Engineer: How does a small helical protein grip a surface where long, positively charged side chains lie beside hydrophobic ones? That is the problem posed by this site on the acyl-coenzyme A thioesterase THEM4 from Nocardia.

The target sequence is: MTSTLPEDHTGASLPPHQDRCFGCGPGNSAGLGIAFTRAQDGIVGVLTLDERHQGAPGVAHGGVVAAALDEAAGSALLPLGLPAVTAQLDVSYHAPVPIGRTLTVRSRLDERAGRKLRITAELELDGSVVARARVLFIEVPAEHFLANGAAPGDLPALGI

The starting minibinder is: FPGVTDADWRTVDRFGDMYDRGETTYDETYDLAKAAGLPVDSKNAAMNLMIAGDVRSENERRAQ

In silico complex, binder last:
Amino acid sequence: MTSTLPEDHTGASLPPHQDRCFGCGPGNSAGLGIAFTRAQDGIVGVLTLDERHQGAPGVAHGGVVAAALDEAAGSALLPLGLPAVTAQLDVSYHAPVPIGRTLTVRSRLDERAGRKLRITAELELDGSVVARARVLFIEVPAEHFLANGAAPGDLPALGI
Amino acid sequence: FPGVTDADWRTVDRFGDMYDRGETTYDETYDLAKAAGLPVDSKNAAMNLMIAGDVRSENERRAQ
Repeated sequence: MTSTLPEDHTGASLPPHQDRCFGCGPGNSAGLGIAFTRAQDGIVGVLTLDERHQGAPGVAHGGVVAAALDEAAGSALLPLGLPAVTAQLDVSYHAPVPIGRTLTVRSRLDERAGRKLRITAELELDGSVVARARVLFIEVPAEHFLANGAAPGDLPALGI
Repeated sequence: FPGVTDADWRTVDRFGDMYDRGETTYDETYDLAKAAGLPVDSKNAAMNLMIAGDVRSENERRAQ
């Protein structure tokens, strides 16, 4: 690539937000353990849920599905270096999400309007969307995280 | 948000727009919010109020 634009990072792994993140942290034994990679227009992750994540027997809790979608949405912002918080998470559930099956979660940044970051996230099973989220993230300064519990160095992927 | 009127939300939106255009900093946004009589006791509270304003305006956008 001879362009002065950023290189295409499709397929590159993303680091976890932090080790104990519920969605992506490898050190959170209660978490979802999602590992994300760059896609052409956003990010993609693969996960398999187990009995700890169920609501009705054999089916993922709706809140766990929402957490996976929220995590994917936030991860779409990580390559852009945009510190942001979830302000609104609007989830539609299209089909039951079975425990023990390999799931794909995808997200993309649809639009940036000032501090508003509009993201679509989708959870897929066997190539079909089983849940979708419209997520509003709000870009915030690093001082906001520090005021709410973060210490310097806690979120290095965001420069904090 | 106790103490926040409909007129206050328009003021919150105006301060958010100024911040988005780079006309104010995080610190200055708090100073403006206090001077306008908004119920904020910290820079963090002022940012939280602006985020709430963003959700309100997003709900309005989605309803159109």

Analyst: The target presents Arg115, Lys116 and Arg118 near the nonpolar Leu136, Ile138, Val140 and Pro141, followed by a helix bearing Glu143 and His144. The binder lays its third helix across them, supported by the other two. Every structure and binding effect here is computed, not measured.

Engineer: What happens with Asp20 to Asn, in the binder's first helix?

Analyst: It is predicted to be neutral, so the starting design remains the parent. Asp20 forms a salt bridge with the target's Arg115 and hydrogen-bonds to its backbone. Asn still lies against Gly114 and Arg115 and hydrogen-bonds to the arginine, which suggests the charge is dispensable.

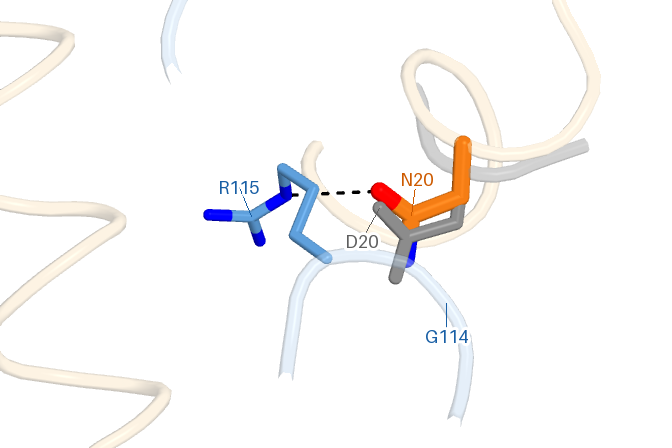
Asp20 to Asn beside Gly114 and Arg115, with the old side chain gray, the new one orange and target residues blue. Throughout, dashed lines are the polar contacts of just the one model drawn; the discussion ignores those that don't recur across predictions.

Engineer: And Asp54 to Glu, in the third helix?

Analyst: This mutant underperforms in silico. Both acids pair with the target's Arg115 and touch Lys116 and Ile138, but the binder's Asp20 loses its hydrogen bond and Val55 moves from the target's Ala87 to Gln88. The extra methylene may disturb the surrounding fit.

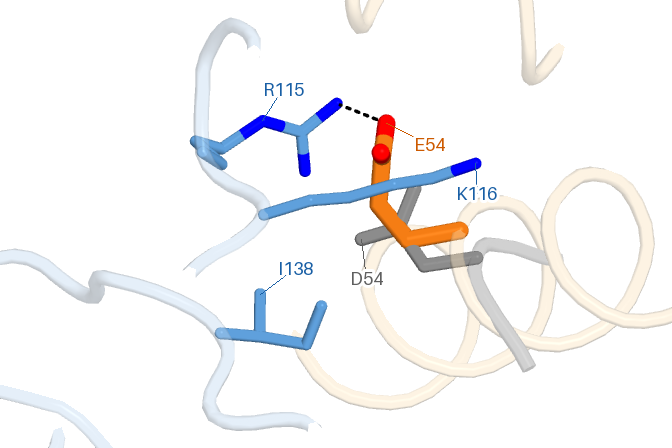
Asp54 to Glu near the target's Arg115, Lys116 and Ile138.

Engineer: What about Phe1 to Met together with Asn44 to Tyr?

Analyst: The pair is superior by the score and becomes the parent. Position 1 has no lasting target contact either way. In the third helix, Asn44 hydrogen-bonds to the target's His144 and Asn148, whereas Tyr rests against both and Ala147. The binder's Tyr26 and Asn48 now hydrogen-bond to His144. The ring's broader surface is a plausible cause, though neither mutation is isolated.

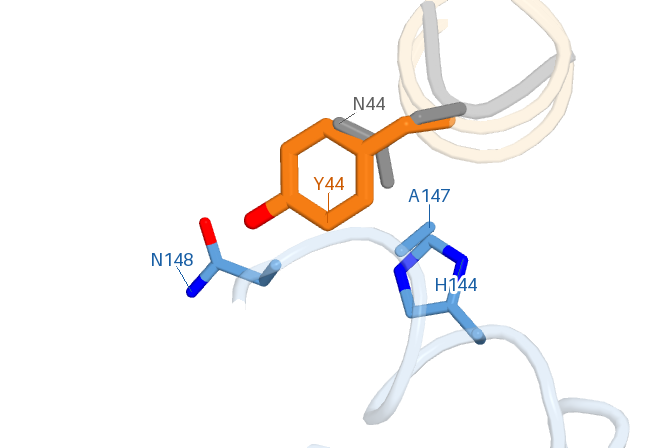
Asn44 to Tyr near the target's His144, Ala147 and Asn148.

Engineer: Suppose we combine Asp6 to Glu, Asp20 to Asn and Arg62 to Leu.

Analyst: That outperforms the parent in silico, and all three carry forward. Position 6 stays off the interface, and Asn20 again trades a salt bridge to the target's Arg115 for a hydrogen bond. Arg62 pairs with the target's Asp90 but sits near the positive Arg134, while Leu holds no steady contact. Relieving that repulsion may help, but the credit cannot be divided.

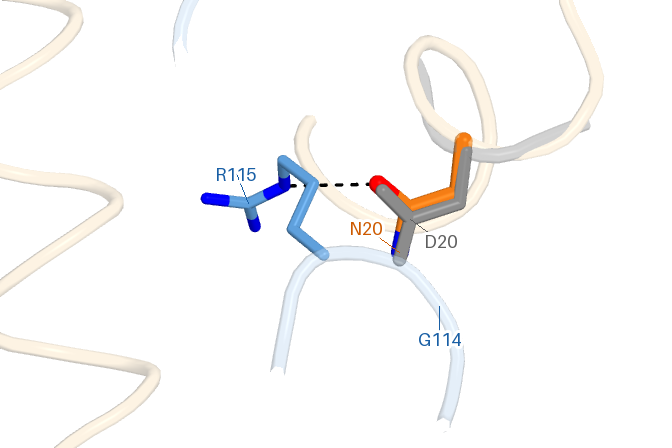
Asp20 to Asn beside the target's Gly114 and Arg115.

Engineer: How does Tyr26 to Phe fare, in the second helix?

Analyst: It is predicted to be beneficial, giving a new parent. Tyr touches the target's Pro141, Glu143 and His144, hydrogen-bonding to the histidine, while Phe keeps only Pro141. Elsewhere, the binder's Gly16 and Met50 gain backbone hydrogen bonds with Arg115, and Tyr44 bonds to Asn148. Removing the hydroxyl perhaps lets the whole binder settle differently.

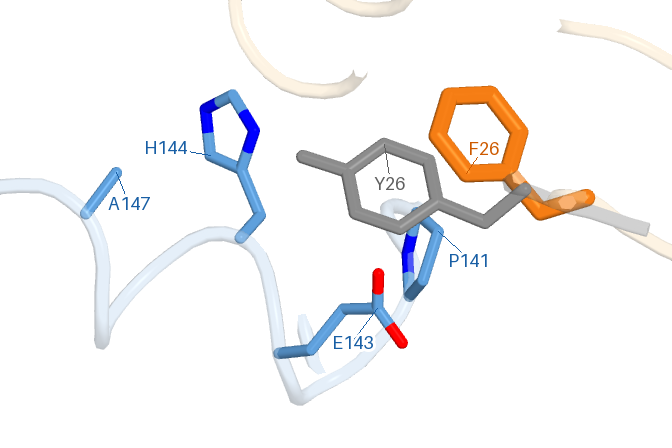
Tyr26 to Phe near the target's Pro141, Glu143, His144 and Ala147.

Engineer: What does Glu58 to Asp do, in the third helix?

Analyst: It is predicted to be strongly deleterious. Glu forms salt bridges with the target's Lys116 and Arg118 while lying against Leu136. Asp keeps the Arg118 bridge but loses the one to Lys116, probably because it is too short to serve both.

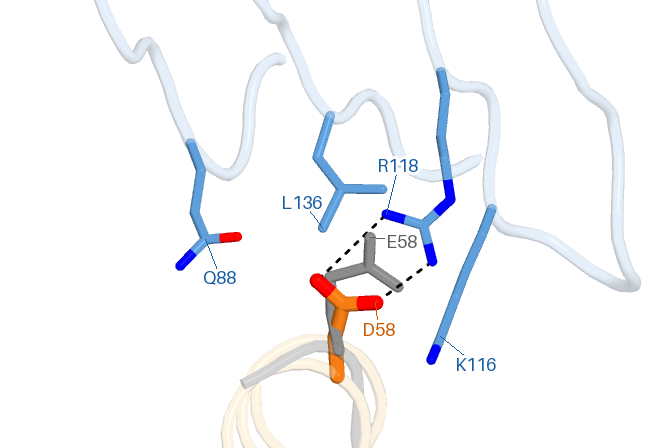
Glu58 to Asp near the target's Gln88, Lys116, Arg118 and Leu136.

Engineer: And Tyr44 to Asp with Asp54 to Glu?

Analyst: The mutant is far inferior by the score. Asp44 hydrogen-bonds to the target's His144 and Asn148 but offers no ring to cover the histidine. Glu54 adds a salt bridge to Lys116, yet the binder's Gly16 and Met50 lose their bonds to Arg115. Glu54 alone underperformed on an earlier parent, so both mutations may contribute.

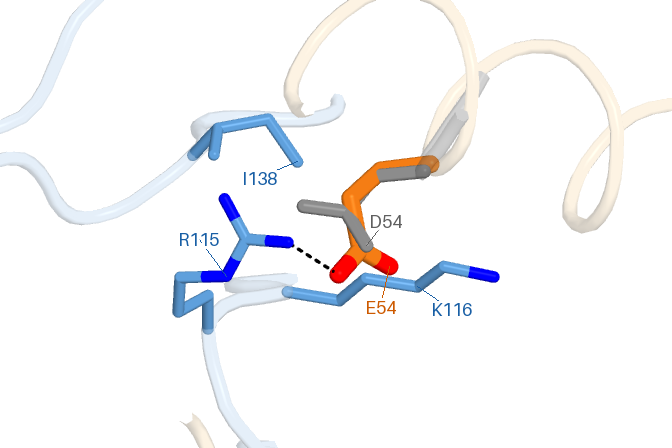
Asp54 to Glu near the target's Arg115, Lys116 and Ile138.

Engineer: What comes of Tyr44 to Asn with Met47 to Arg, a helical turn apart?

Analyst: Together they underperform by a wide margin in silico. Asn44 keeps the bond to the target's Asn148 but leaves His144. Met47 nestles against Val140, Pro141 and His144, whereas Arg hydrogen-bonds to His144 and gives up Val140. The binder's Phe26 also leaves Pro141, and Lys43 loses its salt bridge to Glu143. A charge may suit this nonpolar patch poorly, but its effect is not isolated.

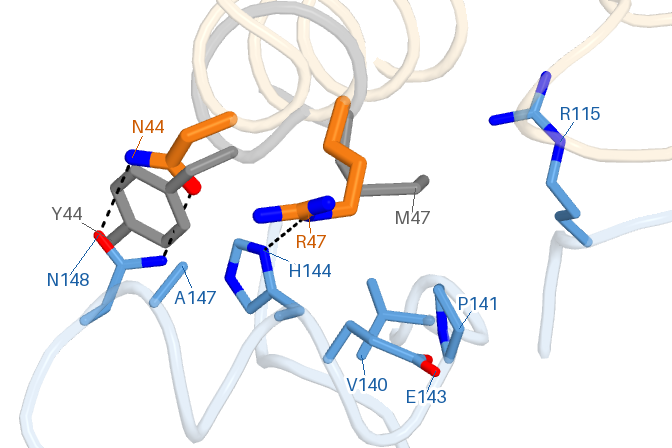
Met47 to Arg and Tyr44 to Asn near the target's Val140, Pro141, His144 and Asn148.

Engineer: What about Lys43 to Leu, also in the third helix?

Analyst: It is far inferior by the score, with no reliable binding arrangement predicted. Lys43 pairs with the target's Glu143, which also lies near the binder's Asp27. Leu cannot form that bridge and presumably leaves the two acids uncompensated.

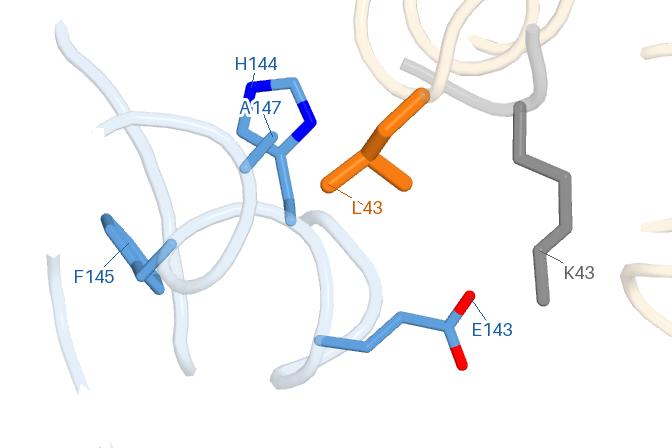
Lys43 to Leu, overlaid on the parent's pose, near the target's Glu143, His144, Phe145 and Ala147.

Engineer: Consider Asn20 to Leu with Phe26 to Val.

Analyst: The combination is predicted to be highly deleterious. Leu20 loses the hydrogen bond to the target's Arg115 and shifts from Gly114 toward Glu139 and Val140. Val26 meets Glu143 instead of Pro141. Arg115 now pairs with the binder's Asp13 and Asp17 and leaves Gly16 and Tyr19, suggesting a rearrangement that either mutation could drive.

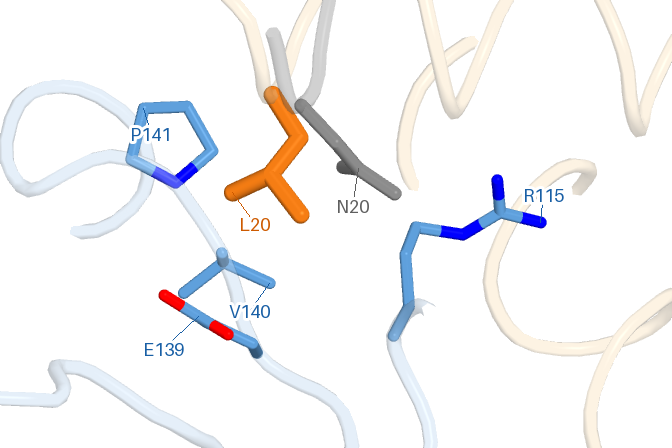
Asn20 to Leu, with the parent overlaid on the new pose, near the target's Arg115, Glu139, Val140 and Pro141.

Engineer: How about Phe26 to Tyr, Tyr30 to Phe and Tyr44 to Asn?

Analyst: This mutant is inferior by the score. Position 30 has no stable target contact before or after. Tyr26 adds contact with the target's Glu143, Asn44 hydrogen-bonds to His144 instead of covering it, and the binder's Met47 slips off Pro141. The decline fits the reversal of two previously accepted mutations, though their shares are unknown.

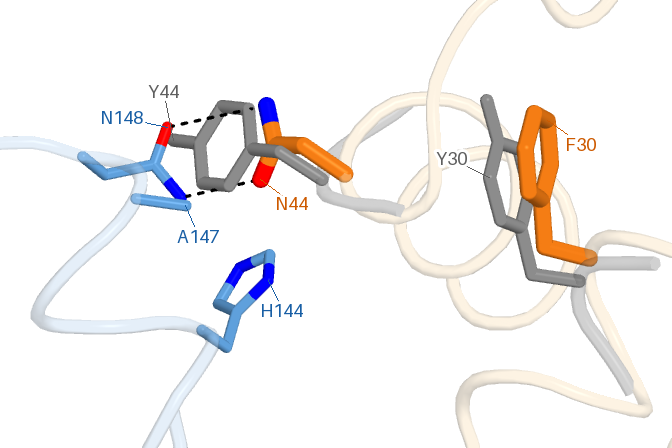
Tyr44 to Asn and Tyr30 to Phe, shown with the target's His144, Ala147 and Asn148.

Engineer: And Phe26 to Arg?

Analyst: It badly underperforms in silico, and its placement on the target is uncertain. Phe gives the target's Pro141 a flat, nonpolar partner. A flexible, charged chain is probably a poor substitute, even with Glu143 nearby.

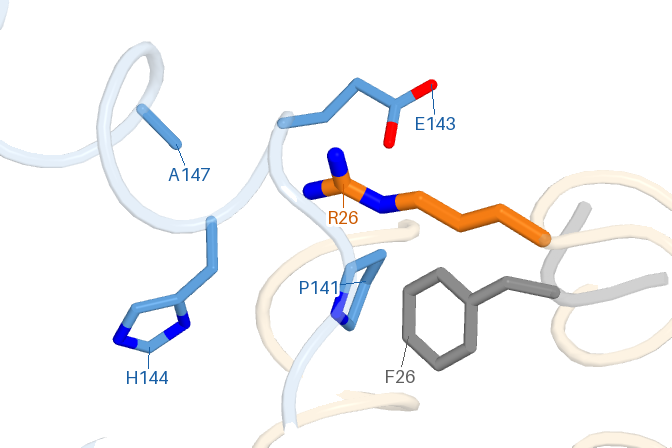
Phe26 to Arg near the target's Pro141, Glu143, His144 and Ala147.

Engineer: What does Asn20 to Leu do alone?

Analyst: The prediction is strongly deleterious. Leu still touches the target's Gly114 and Arg115, but its side chain cannot hydrogen-bond. Arg115 again turns to the binder's Asp13 and Asp17, this time leaving Tyr19 and its bond with Met50. A short polar residue here seems to help position the arginine.

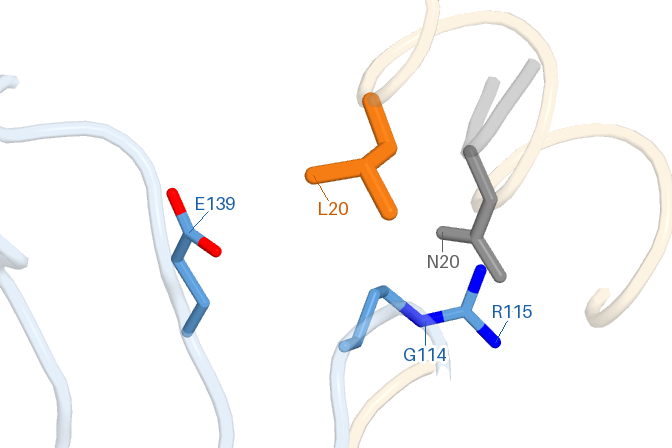
Asn20 to Leu near the target's Gly114, Arg115 and Glu139.

Engineer: What about Val55 to Ile with Glu58 to Trp?

Analyst: They are far inferior by the score and yield no trustworthy complex. In the parent, Val55 touches the target's Gln88 and Glu58 bridges Lys116 and Arg118. Trp removes that charge and adds bulk, a likely problem given the Asp58 result, but Ile55 may contribute too.

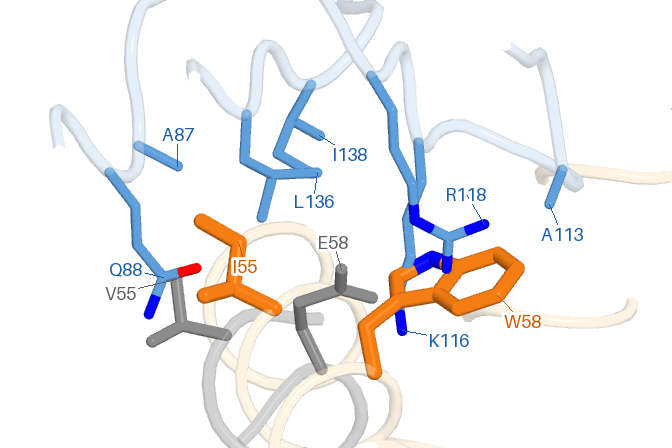
Glu58 to Trp and Val55 to Ile, overlaid on the parent's pose, near the target's Gln88, Lys116, Arg118 and Leu136.

Engineer: How does Gly16 to Ala fare, in the first helix?

Analyst: It underperforms markedly in silico. The Gly16 backbone hydrogen-bonds to the target's Arg115, whereas Ala only grazes it, and the binder's Met50 loses its bond to that arginine too. Although Ala usually favors helices, its methyl group may block the close approach.

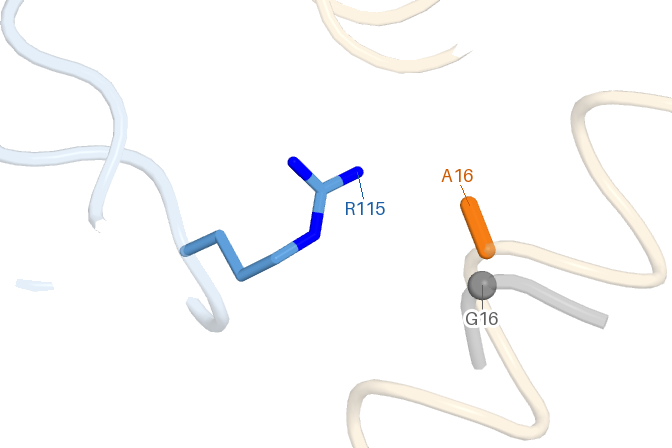
Gly16 to Ala beside the target's Arg115.

Engineer: And Asn20 to Glu with Arg61 to Gln?

Analyst: That pairing is predicted to be very deleterious. Glu20 forms a salt bridge with the target's Arg115, but the binder's Gly16 loses its bond there, and Lys43 parts from Glu143. In the third helix, Gln61 removes a like charge beside the target's Arg118, along with most of the contact. Either excess length at position 20 or lost packing at 61 could be responsible.

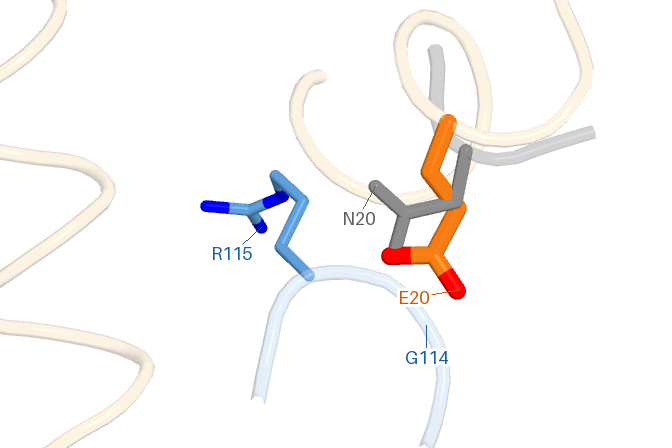
Asn20 to Glu beside the target's Gly114 and Arg115.

Engineer: What happens with Tyr44 to Met, Ile51 to Leu and Arg61 to Glu?

Analyst: The mutant is greatly inferior by the score, with no dependable docking. It alters the ring against the target's His144, the branched chain on Ile138 and the arginine alongside Arg118. Glu61 might be expected to attract Arg118, but without a reliable structure, contacts cannot explain the result.

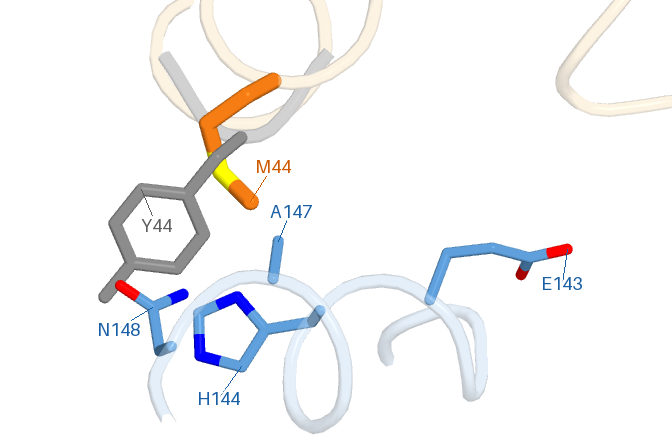
Tyr44 to Met near the target's Glu143, His144, Ala147 and Asn148.

Engineer: Which design comes out best overall?

Analyst: The parent established by Tyr26 to Phe, which also carries Met1, Glu6, Asn20, Tyr44 and Leu62. It is far superior to the start by the score, and its interface is confidently predicted.

Its sequence is: MPGVTEADWRTVDRFGDMYNRGETTFDETYDLAKAAGLPVDSKYAAMNLMIAGDVRSENERLAQ

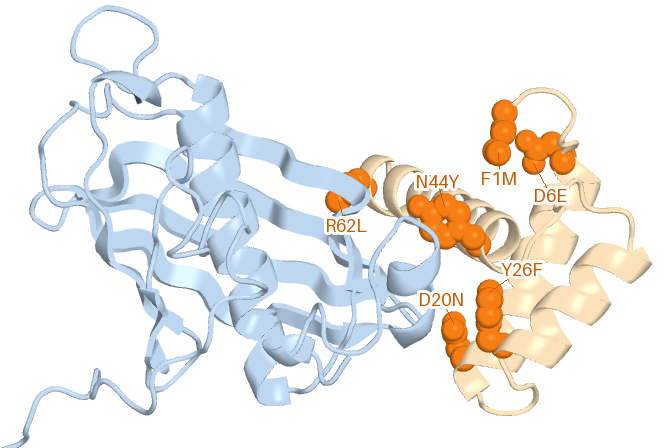
The final complex, with the target pale blue, the binder pale orange and side chains that differ from the start as orange spheres.

Engineer: So what does this target want from a binder?

Analyst: Around the target's Arg115, the predictions favor Gly at binder position 16, a short polar Asn or Asp at 20, and Asp at 54. They favor the longer Glu at 58, reaching Lys116 and Arg118, and Lys at 43, facing Glu143. Phe26 suits Pro141, while Tyr44 against His144 and Met47 and Ile51 on the nonpolar patch are supported only by contacts and combined mutations.

They disfavor added bulk at 16, Leu at 20 or 43, Arg at 26, and swapping acid lengths at 54 or 58. On this surface, the predictions reward side chains of the right length and shape more than extra salt bridges.